The target is a bacterial metallopeptidase family protein, or possibly one domain of it: METIEFEKLAARAMRRLPRWFRERLDNVVVTVRPAPTRAQAARFGRGLLGLYEGVPLLDRGAFYSGAMPDKITLFKSNIEAGCADAGEVEAKVRHTLMHEIAHHFGMSDEELLEKGLY

The starting binder is a nanobody of 121 residues: EVQLLESGGGLVQPGGSLRLSCAASGFLLEISFMSWVRQAPGKGPEWVSGIIFFSGYTYYADSVKGRFTISRDNSKNTLYLQMNSLRAEDTAVYYCARHYISGGGAYIEYRGQGTLVTVSS

Co-folded model of the target and the binder:
Amino acid sequence: METIEFEKLAARAMRRLPRWFRERLDNVVVTVRPAPTRAQAARFGRGLLGLYEGVPLLDRGAFYSGAMPDKITLFKSNIEAGCADAGEVEAKVRHTLMHEIAHHFGMSDEELLEKGLY
Amino acid sequence: EVQLLESGGGLVQPGGSLRLSCAASGFLLEISFMSWVRQAPGKGPEWVSGIIFFSGYTYYADSVKGRFTISRDNSKNTLYLQMNSLRAEDTAVYYCARHYISGGGAYIEYRGQGTLVTVSS
Repeated sequence: METIEFEKLAARAMRRLPRWFRERLDNVVVTVRPAPTRAQAARFGRGLLGLYEGVPLLDRGAFYSGAMPDKITLFKSNIEAGCADAGEVEAKVRHTLMHEIAHHFGMSDEELLEKGLY
Repeated sequence: EVQLLESGGGLVQPGGSLRLSCAASGFLLEISFMSWVRQAPGKGPEWVSGIIFFSGYTYYADSVKGRFTISRDNSKNTLYLQMNSLRAEDTAVYYCARHYISGGGAYIEYRGQGTLVTVSS
């Protein structure tokens, strides 16, 4: 699908996250990339769906004099792979976001299953 | 087609106020990280303020904290900057910008043509 259509599905998935997850996005930007970089693929695998990162301190005077937001990158082509329709894409985006947030903030996959959030 | 259009600049006395607007089209602001960047004559660009549109979470350069307020209206696809207690050093062309965030930092993906703010007696 077109990138802007994917972004609309991602926004909908974010609005439909359970409250615990939405609250953890206050200082996090969600961004969309076609695929992982070569370095990301080498470190995390070519099939990487999402990645939570703290943005490193960047000494560029035009952009920031303090802390940057964290980010979650969604890897569009890997998420779309094997999806039959937009509903499956949205569900996979939602699952990817929940996984990245939970892992970063210390909720295990087991805890997610126990709470019915997985 | 992506477009960003700033407005609301003008001439104002020190201590005065202005409200800048940025109308966006051609992309979804709701998931964007947007900012105001200014450039004074003969100087490099300076980041002023940023907002995560989805959450409404805001960031400010130390030089403008307590004086400037960034805000958004998702229904109008519009970004705002309320500037209070203006000083001569706030004189600049003000740009709104969408950032692309990559592993090396935040980069300006799109920006508008800018709106001039002049603070002078």

Both chains are numbered sequentially, without an antibody numbering scheme. The nanobody's CDR1 lies along a target helix bearing E7, A11 and R15. CDR2 covers target M14, D26, N27 and P69, while CDR3 reaches target R33, K71 and the loop carrying F63 and M68. All structures and binding changes described here are computational predictions, not observations.

With I31F, Y107I and I108L installed, the nanobody is predicted to be an inferior binder. Binder I31 originally rests against target E7 and A11, binder I108 meets target F63, and binder Y107 has no steady partner. The variant cannot be placed reliably, so no single substitution can be blamed. The starting design remains the current lead.

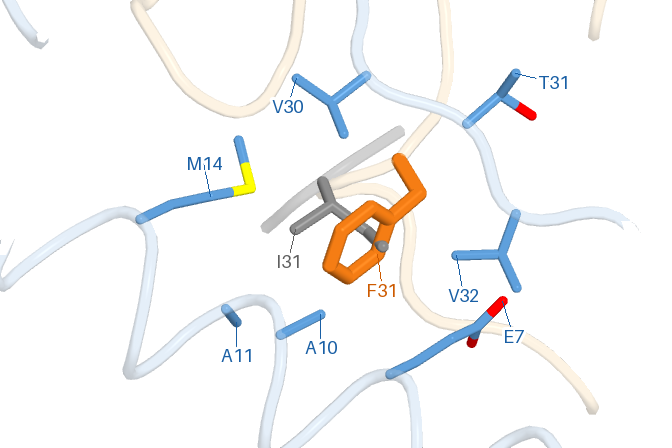
Binder I31F, with the old side chain gray, the new one orange, and target residues including E7, A11 and M14 blue. Dashes in these pictures mark polar contacts in a single prediction; the discussion ignores those that don't recur across predictions.

Under E30S, the modelled interface becomes weaker. Binder E30 lies against target A11 and forms a salt bridge with R15. The variant's pose is uncertain, but a short, neutral serine cannot supply that charge pairing, which plausibly explains the loss.

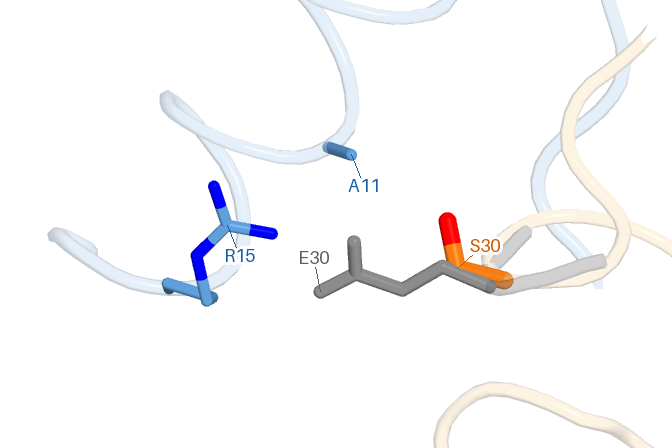
Binder E30S beside target A11 and R15.

The predicted effect of I108L is neutral for binding. Leucine meets target F63 as its isomer does, although binder I101 loses touch with target V29. The substitution is not kept.

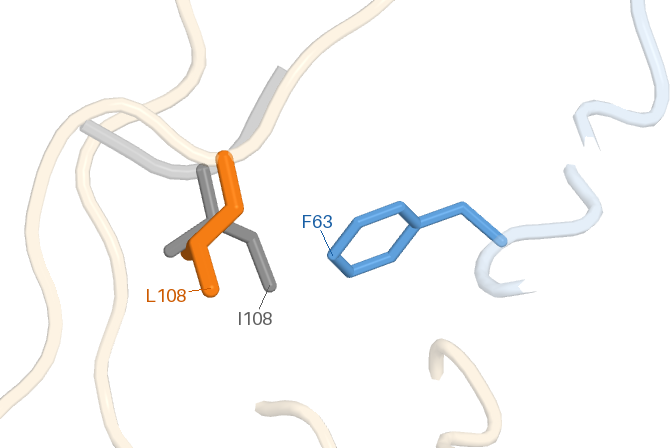
Binder I108L beside target F63.

Next is the design with Y57R and A106P, whose computed binding is stronger than that of the current lead. Binder R57 keeps tyrosine's contacts with target D26 and N27 and adds a salt bridge to D26. Binder P106 touches target Y64 as well as M68. Charge pairing, a stiffer loop or both may help, and the pair is carried forward.

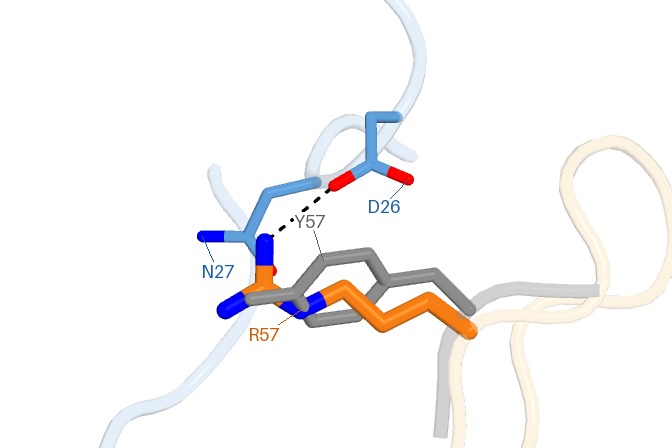
Binder Y57R beside target D26 and N27.

With L28T and Y100T, predicted affinity seems about the same as the current lead's. Binder T28 still touches target E7 but lacks leucine's backbone hydrogen bond to it and its contact with K8. Binder T100 gives up tyrosine's hydrogen bond to target R33. A new contact between binder I31 and target M14 may compensate, and the current lead stands.

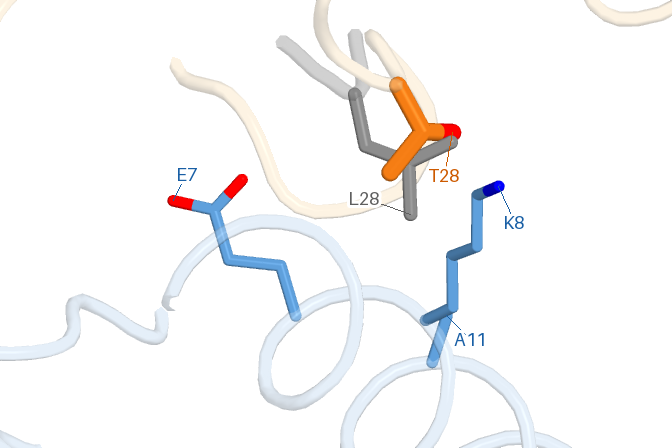
Binder L28T beside target E7, K8 and A11.

H99A, Y100T and G105E together are expected to make a better binder, and this design becomes the current lead. Binder positions 99 and 105 have no steady target contact before or after. T100 trades tyrosine's bond to target R33 for a glancing approach to T31 and K71, while binder I31 again gains target M14. These contacts do not clearly explain the improvement.

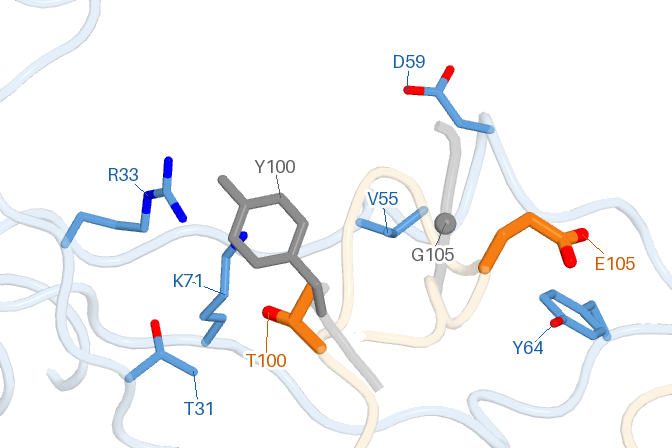
Binder Y100T and G105E, with target residues including T31, R33, Y64 and K71.

With I52S and Y59V installed, the design is predicted to be far inferior. Binder I52 nestles against target N27, V29 and P69, and binder Y59 hydrogen-bonds to target N27 while covering A67, M68 and P69. No dependable pose emerges for the variant, whose smaller side chains probably leave this largely nonpolar patch poorly filled.

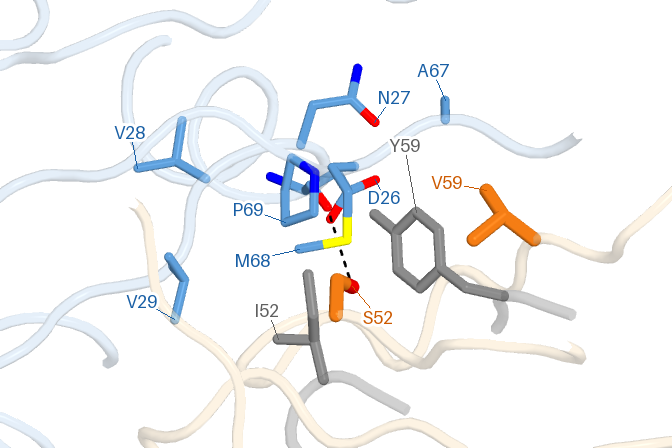
Binder I52S and Y59V, with target residues including N27, V29, M68 and P69.

Under E30L, F54V and T100Q, the modelled interface becomes much weaker, and its geometry is unresolved. Leucine removes the charge that pairs with target R15, valine replaces the ring lying on target M14 and R15, and glutamine replaces a threonine that only grazes the target. The first two look costly, but their shares cannot be separated.

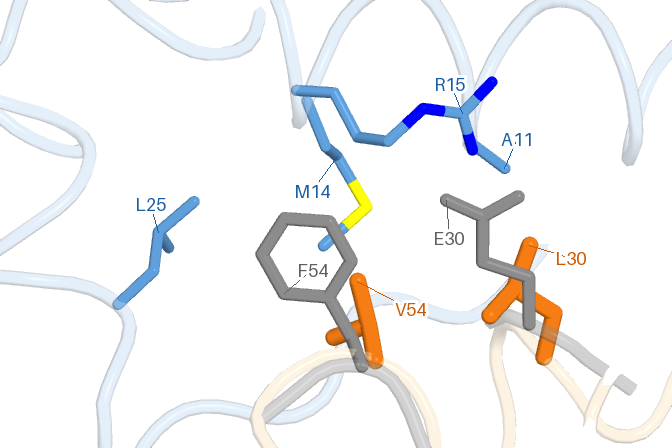
Binder F54V and E30L beside target A11, M14, R15 and L25.

The predicted effect of G26W is unfavorable for binding. Glycine and tryptophan both merely brush target I4, so the contacts offer no explanation. The start of CDR1 may need glycine's backbone freedom.

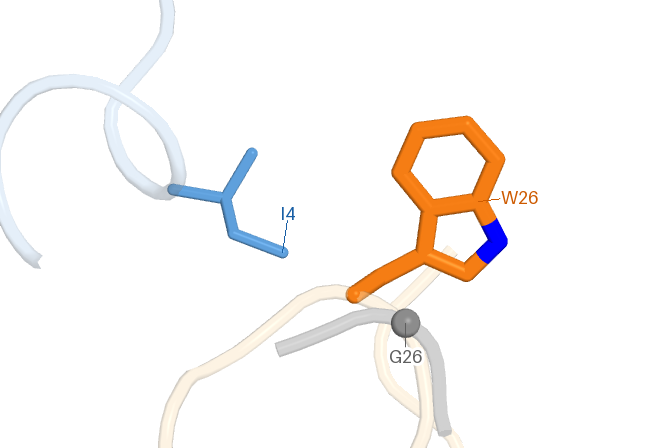
Binder G26W beside target I4.

For the design with I52M and I101F, computed binding is far weaker than that of the current lead. Binder M52 keeps target V29 and P69 but exchanges N27 for V28. Binder F101 retains target P69 and the backbone hydrogen bond to K71, and adds M68. Since little contact is lost, a poorer fit of side-chain shapes is only a conjecture.

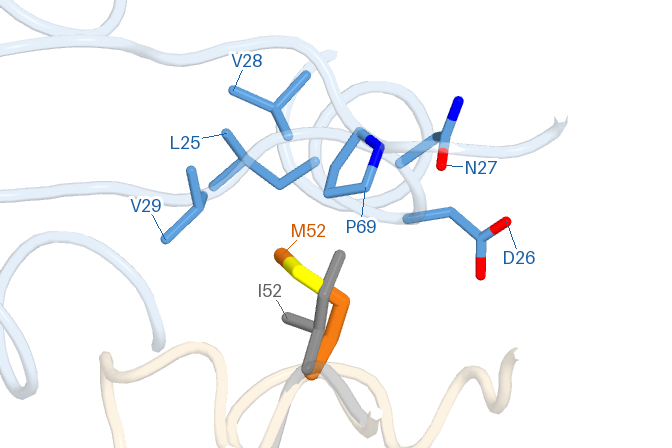
Binder I52M, with target residues including N27, V28, V29 and P69.

The I101V variant's predicted affinity appears essentially unchanged, and isoleucine stays. Valine touches target V55 instead of P69, while the hydrogen bond to target K71 persists. Because the binder's backbone makes that bond, it can presumably survive a small trim of the side chain.

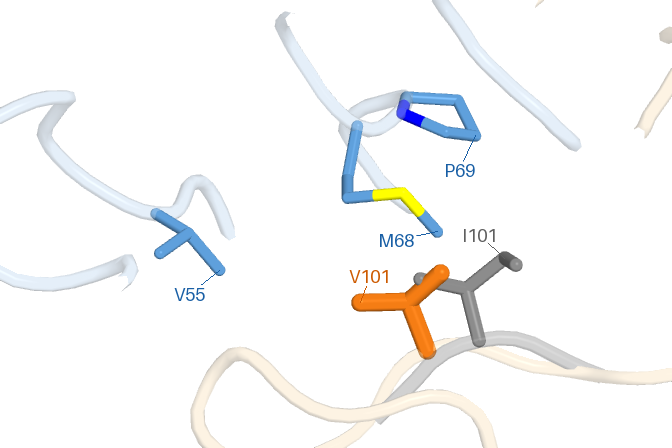
Binder I101V beside target V55, M68 and P69.

L28T on its own is expected to give a better binder, and it joins the current lead. Threonine preserves leucine's contacts with target E7 and K8, hydrogen-bonds to the backbone of target I4, and bonds to E7 through both side chain and backbone. Its small hydroxyl-bearing side chain seems suited to this end of the helix. The earlier design containing L28T lacks these bonds, suggesting that the surrounding sequence matters.

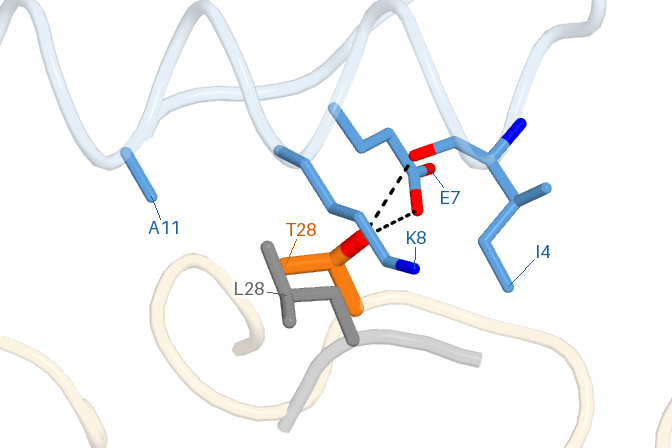
Binder L28T beside target I4, E7, K8 and A11.

With G26W, S55T and T100Q installed, the binder is predicted to be markedly inferior. Binder W26 still only skims target I4, but nearby binder T28 loses its hydrogen bonds. Binder T55 loses serine's bond to the backbone of target D26, and Q100 bonds to target R33 in place of T31, threonine's partner in the current lead. The bonds lost in CDR1 and CDR2 are plausible causes.

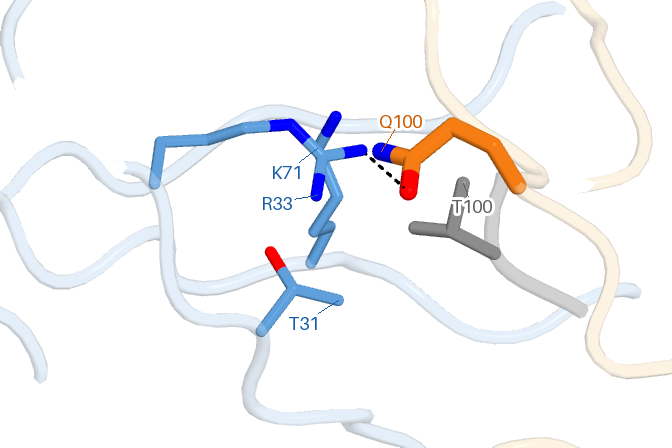
Binder T100Q beside target T31, R33 and K71.

Under L29M, T100D and P106I, the modelled interface becomes neither stronger nor weaker, and none is retained. Binder position 29 remains without a steady partner, and I106 meets target M68 as proline does. Binder D100 exchanges the hydrogen bond to target T31 for salt bridges with R33 and K71, a gain perhaps offset by the cost of desolvating those charges.

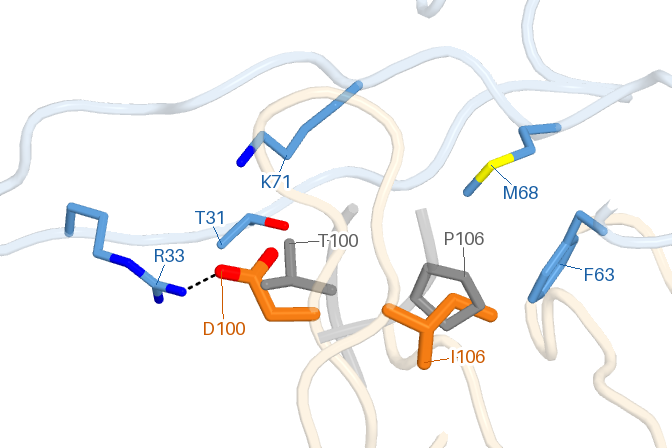
Binder T100D and P106I, with target residues including T31, R33, M68 and K71.

The predicted effect of I52T, T100D and P106F is strongly unfavorable. Binder D100 forms the same salt bridges, and F106 maintains contact with target M68. Binder T52, however, keeps only target P69, losing N27, V28 and V29. This points to the smaller, more polar residue at 52, although a cost from F106 cannot be excluded.

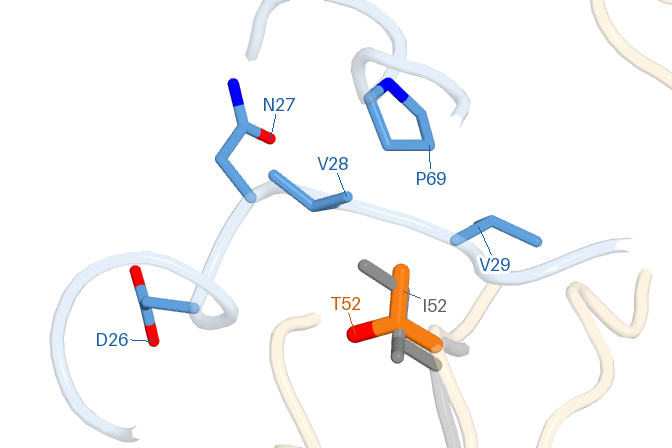
Binder I52T, with target residues including N27, V28, V29 and P69.

For the F27I design, computed binding is weaker than that of the current lead. Either residue makes only marginal contact with target I4 and E7, but neighbouring binder T28 loses its side-chain hydrogen bonds and its contact with target K8. The aromatic ring may help hold CDR1 in position.

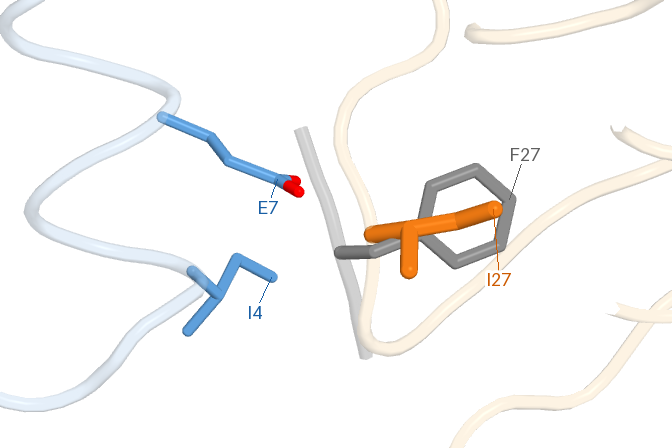
Binder F27I beside target I4 and E7.

With T28N and F54G, predicted affinity appears lower than the current lead's. Binder N28 keeps the backbone bond to target E7 but does not reproduce threonine's side-chain bonds. Binder G54 loses the ring's contacts with target M14, R15 and R22. Either loss could account for the decline.

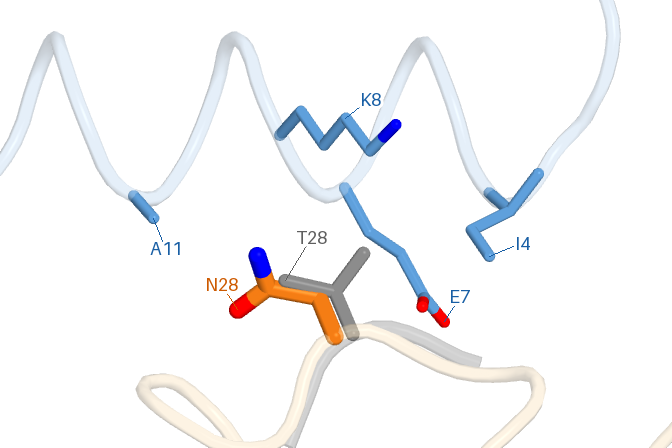
Binder T28N beside target I4, E7, K8 and A11.

G103A is expected to leave the binder on par with the current lead, and it is not adopted. Neither glycine nor alanine steadily engages the target, and a new contact between binder I101 and target M68 brings no evident benefit.

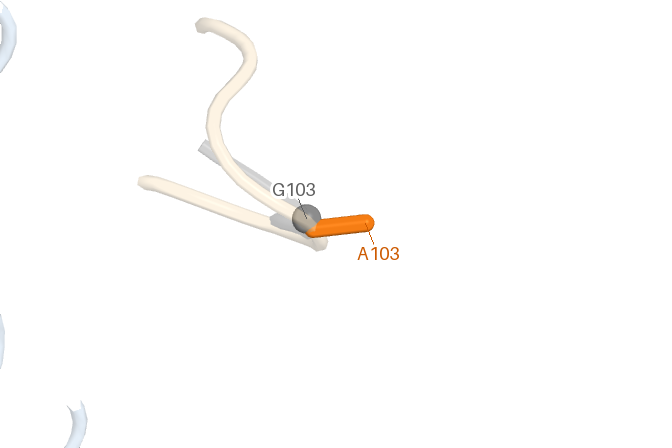
Binder G103A, with no target residue close enough to be drawn.

The best design overall carries L28T, Y57R, H99A, Y100T, G105E and A106P. It has a confidently modelled interface and is predicted to bind far better than the starting nanobody. Its sequence is: EVQLLESGGGLVQPGGSLRLSCAASGFTLEISFMSWVRQAPGKGPEWVSGIIFFSGRTYYADSVKGRFTISRDNSKNTLYLQMNSLRAEDTAVYYCARATISGGEPYIEYRGQGTLVTVSS

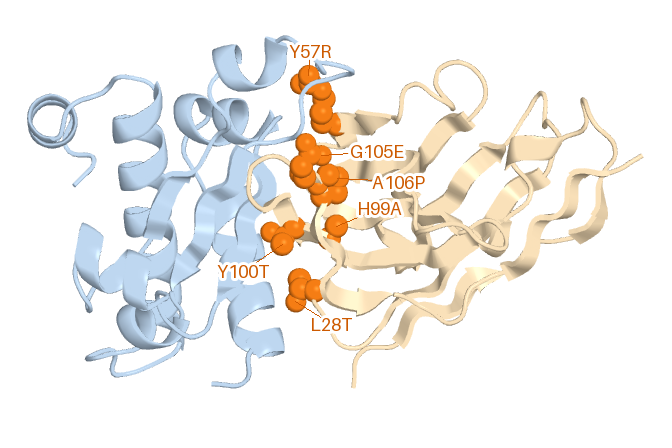
The whole final complex, with the target pale blue, the binder pale orange, and side chains that differ from the start as orange spheres.

Along the target's first helix, the predictions favor threonine at binder position 28 for hydrogen bonds to target I4 and E7, the only gain traced to a single substitution. They also favor complementary charges, with binder E30 facing target R15 and binder R57 facing target D26. Binder R98, never varied, pairs with target E7. The main packing comes from binder I31 and F54 on that helix, and binder I52 and Y59 around target N27, V29 and P69, so branched aliphatic residues at 31 and 52 and aromatic rings at 54 and 59 appear worth preserving. So do the hydrogen bonds from binder S55 to target D26 and from the backbone of binder I101 to target K71.

CDR3 appears more tolerant, accepting some alternatives at positions 100, 101, 103, 106 and 108, though added salt bridges there do not guarantee a gain. The predictions disfavor removing the charge at binder position 30, placing tryptophan at 26 or replacing the ring at 27 with isoleucine. Every design that replaces binder I52 or shrinks F54 also fares worse, although always in the company of other substitutions.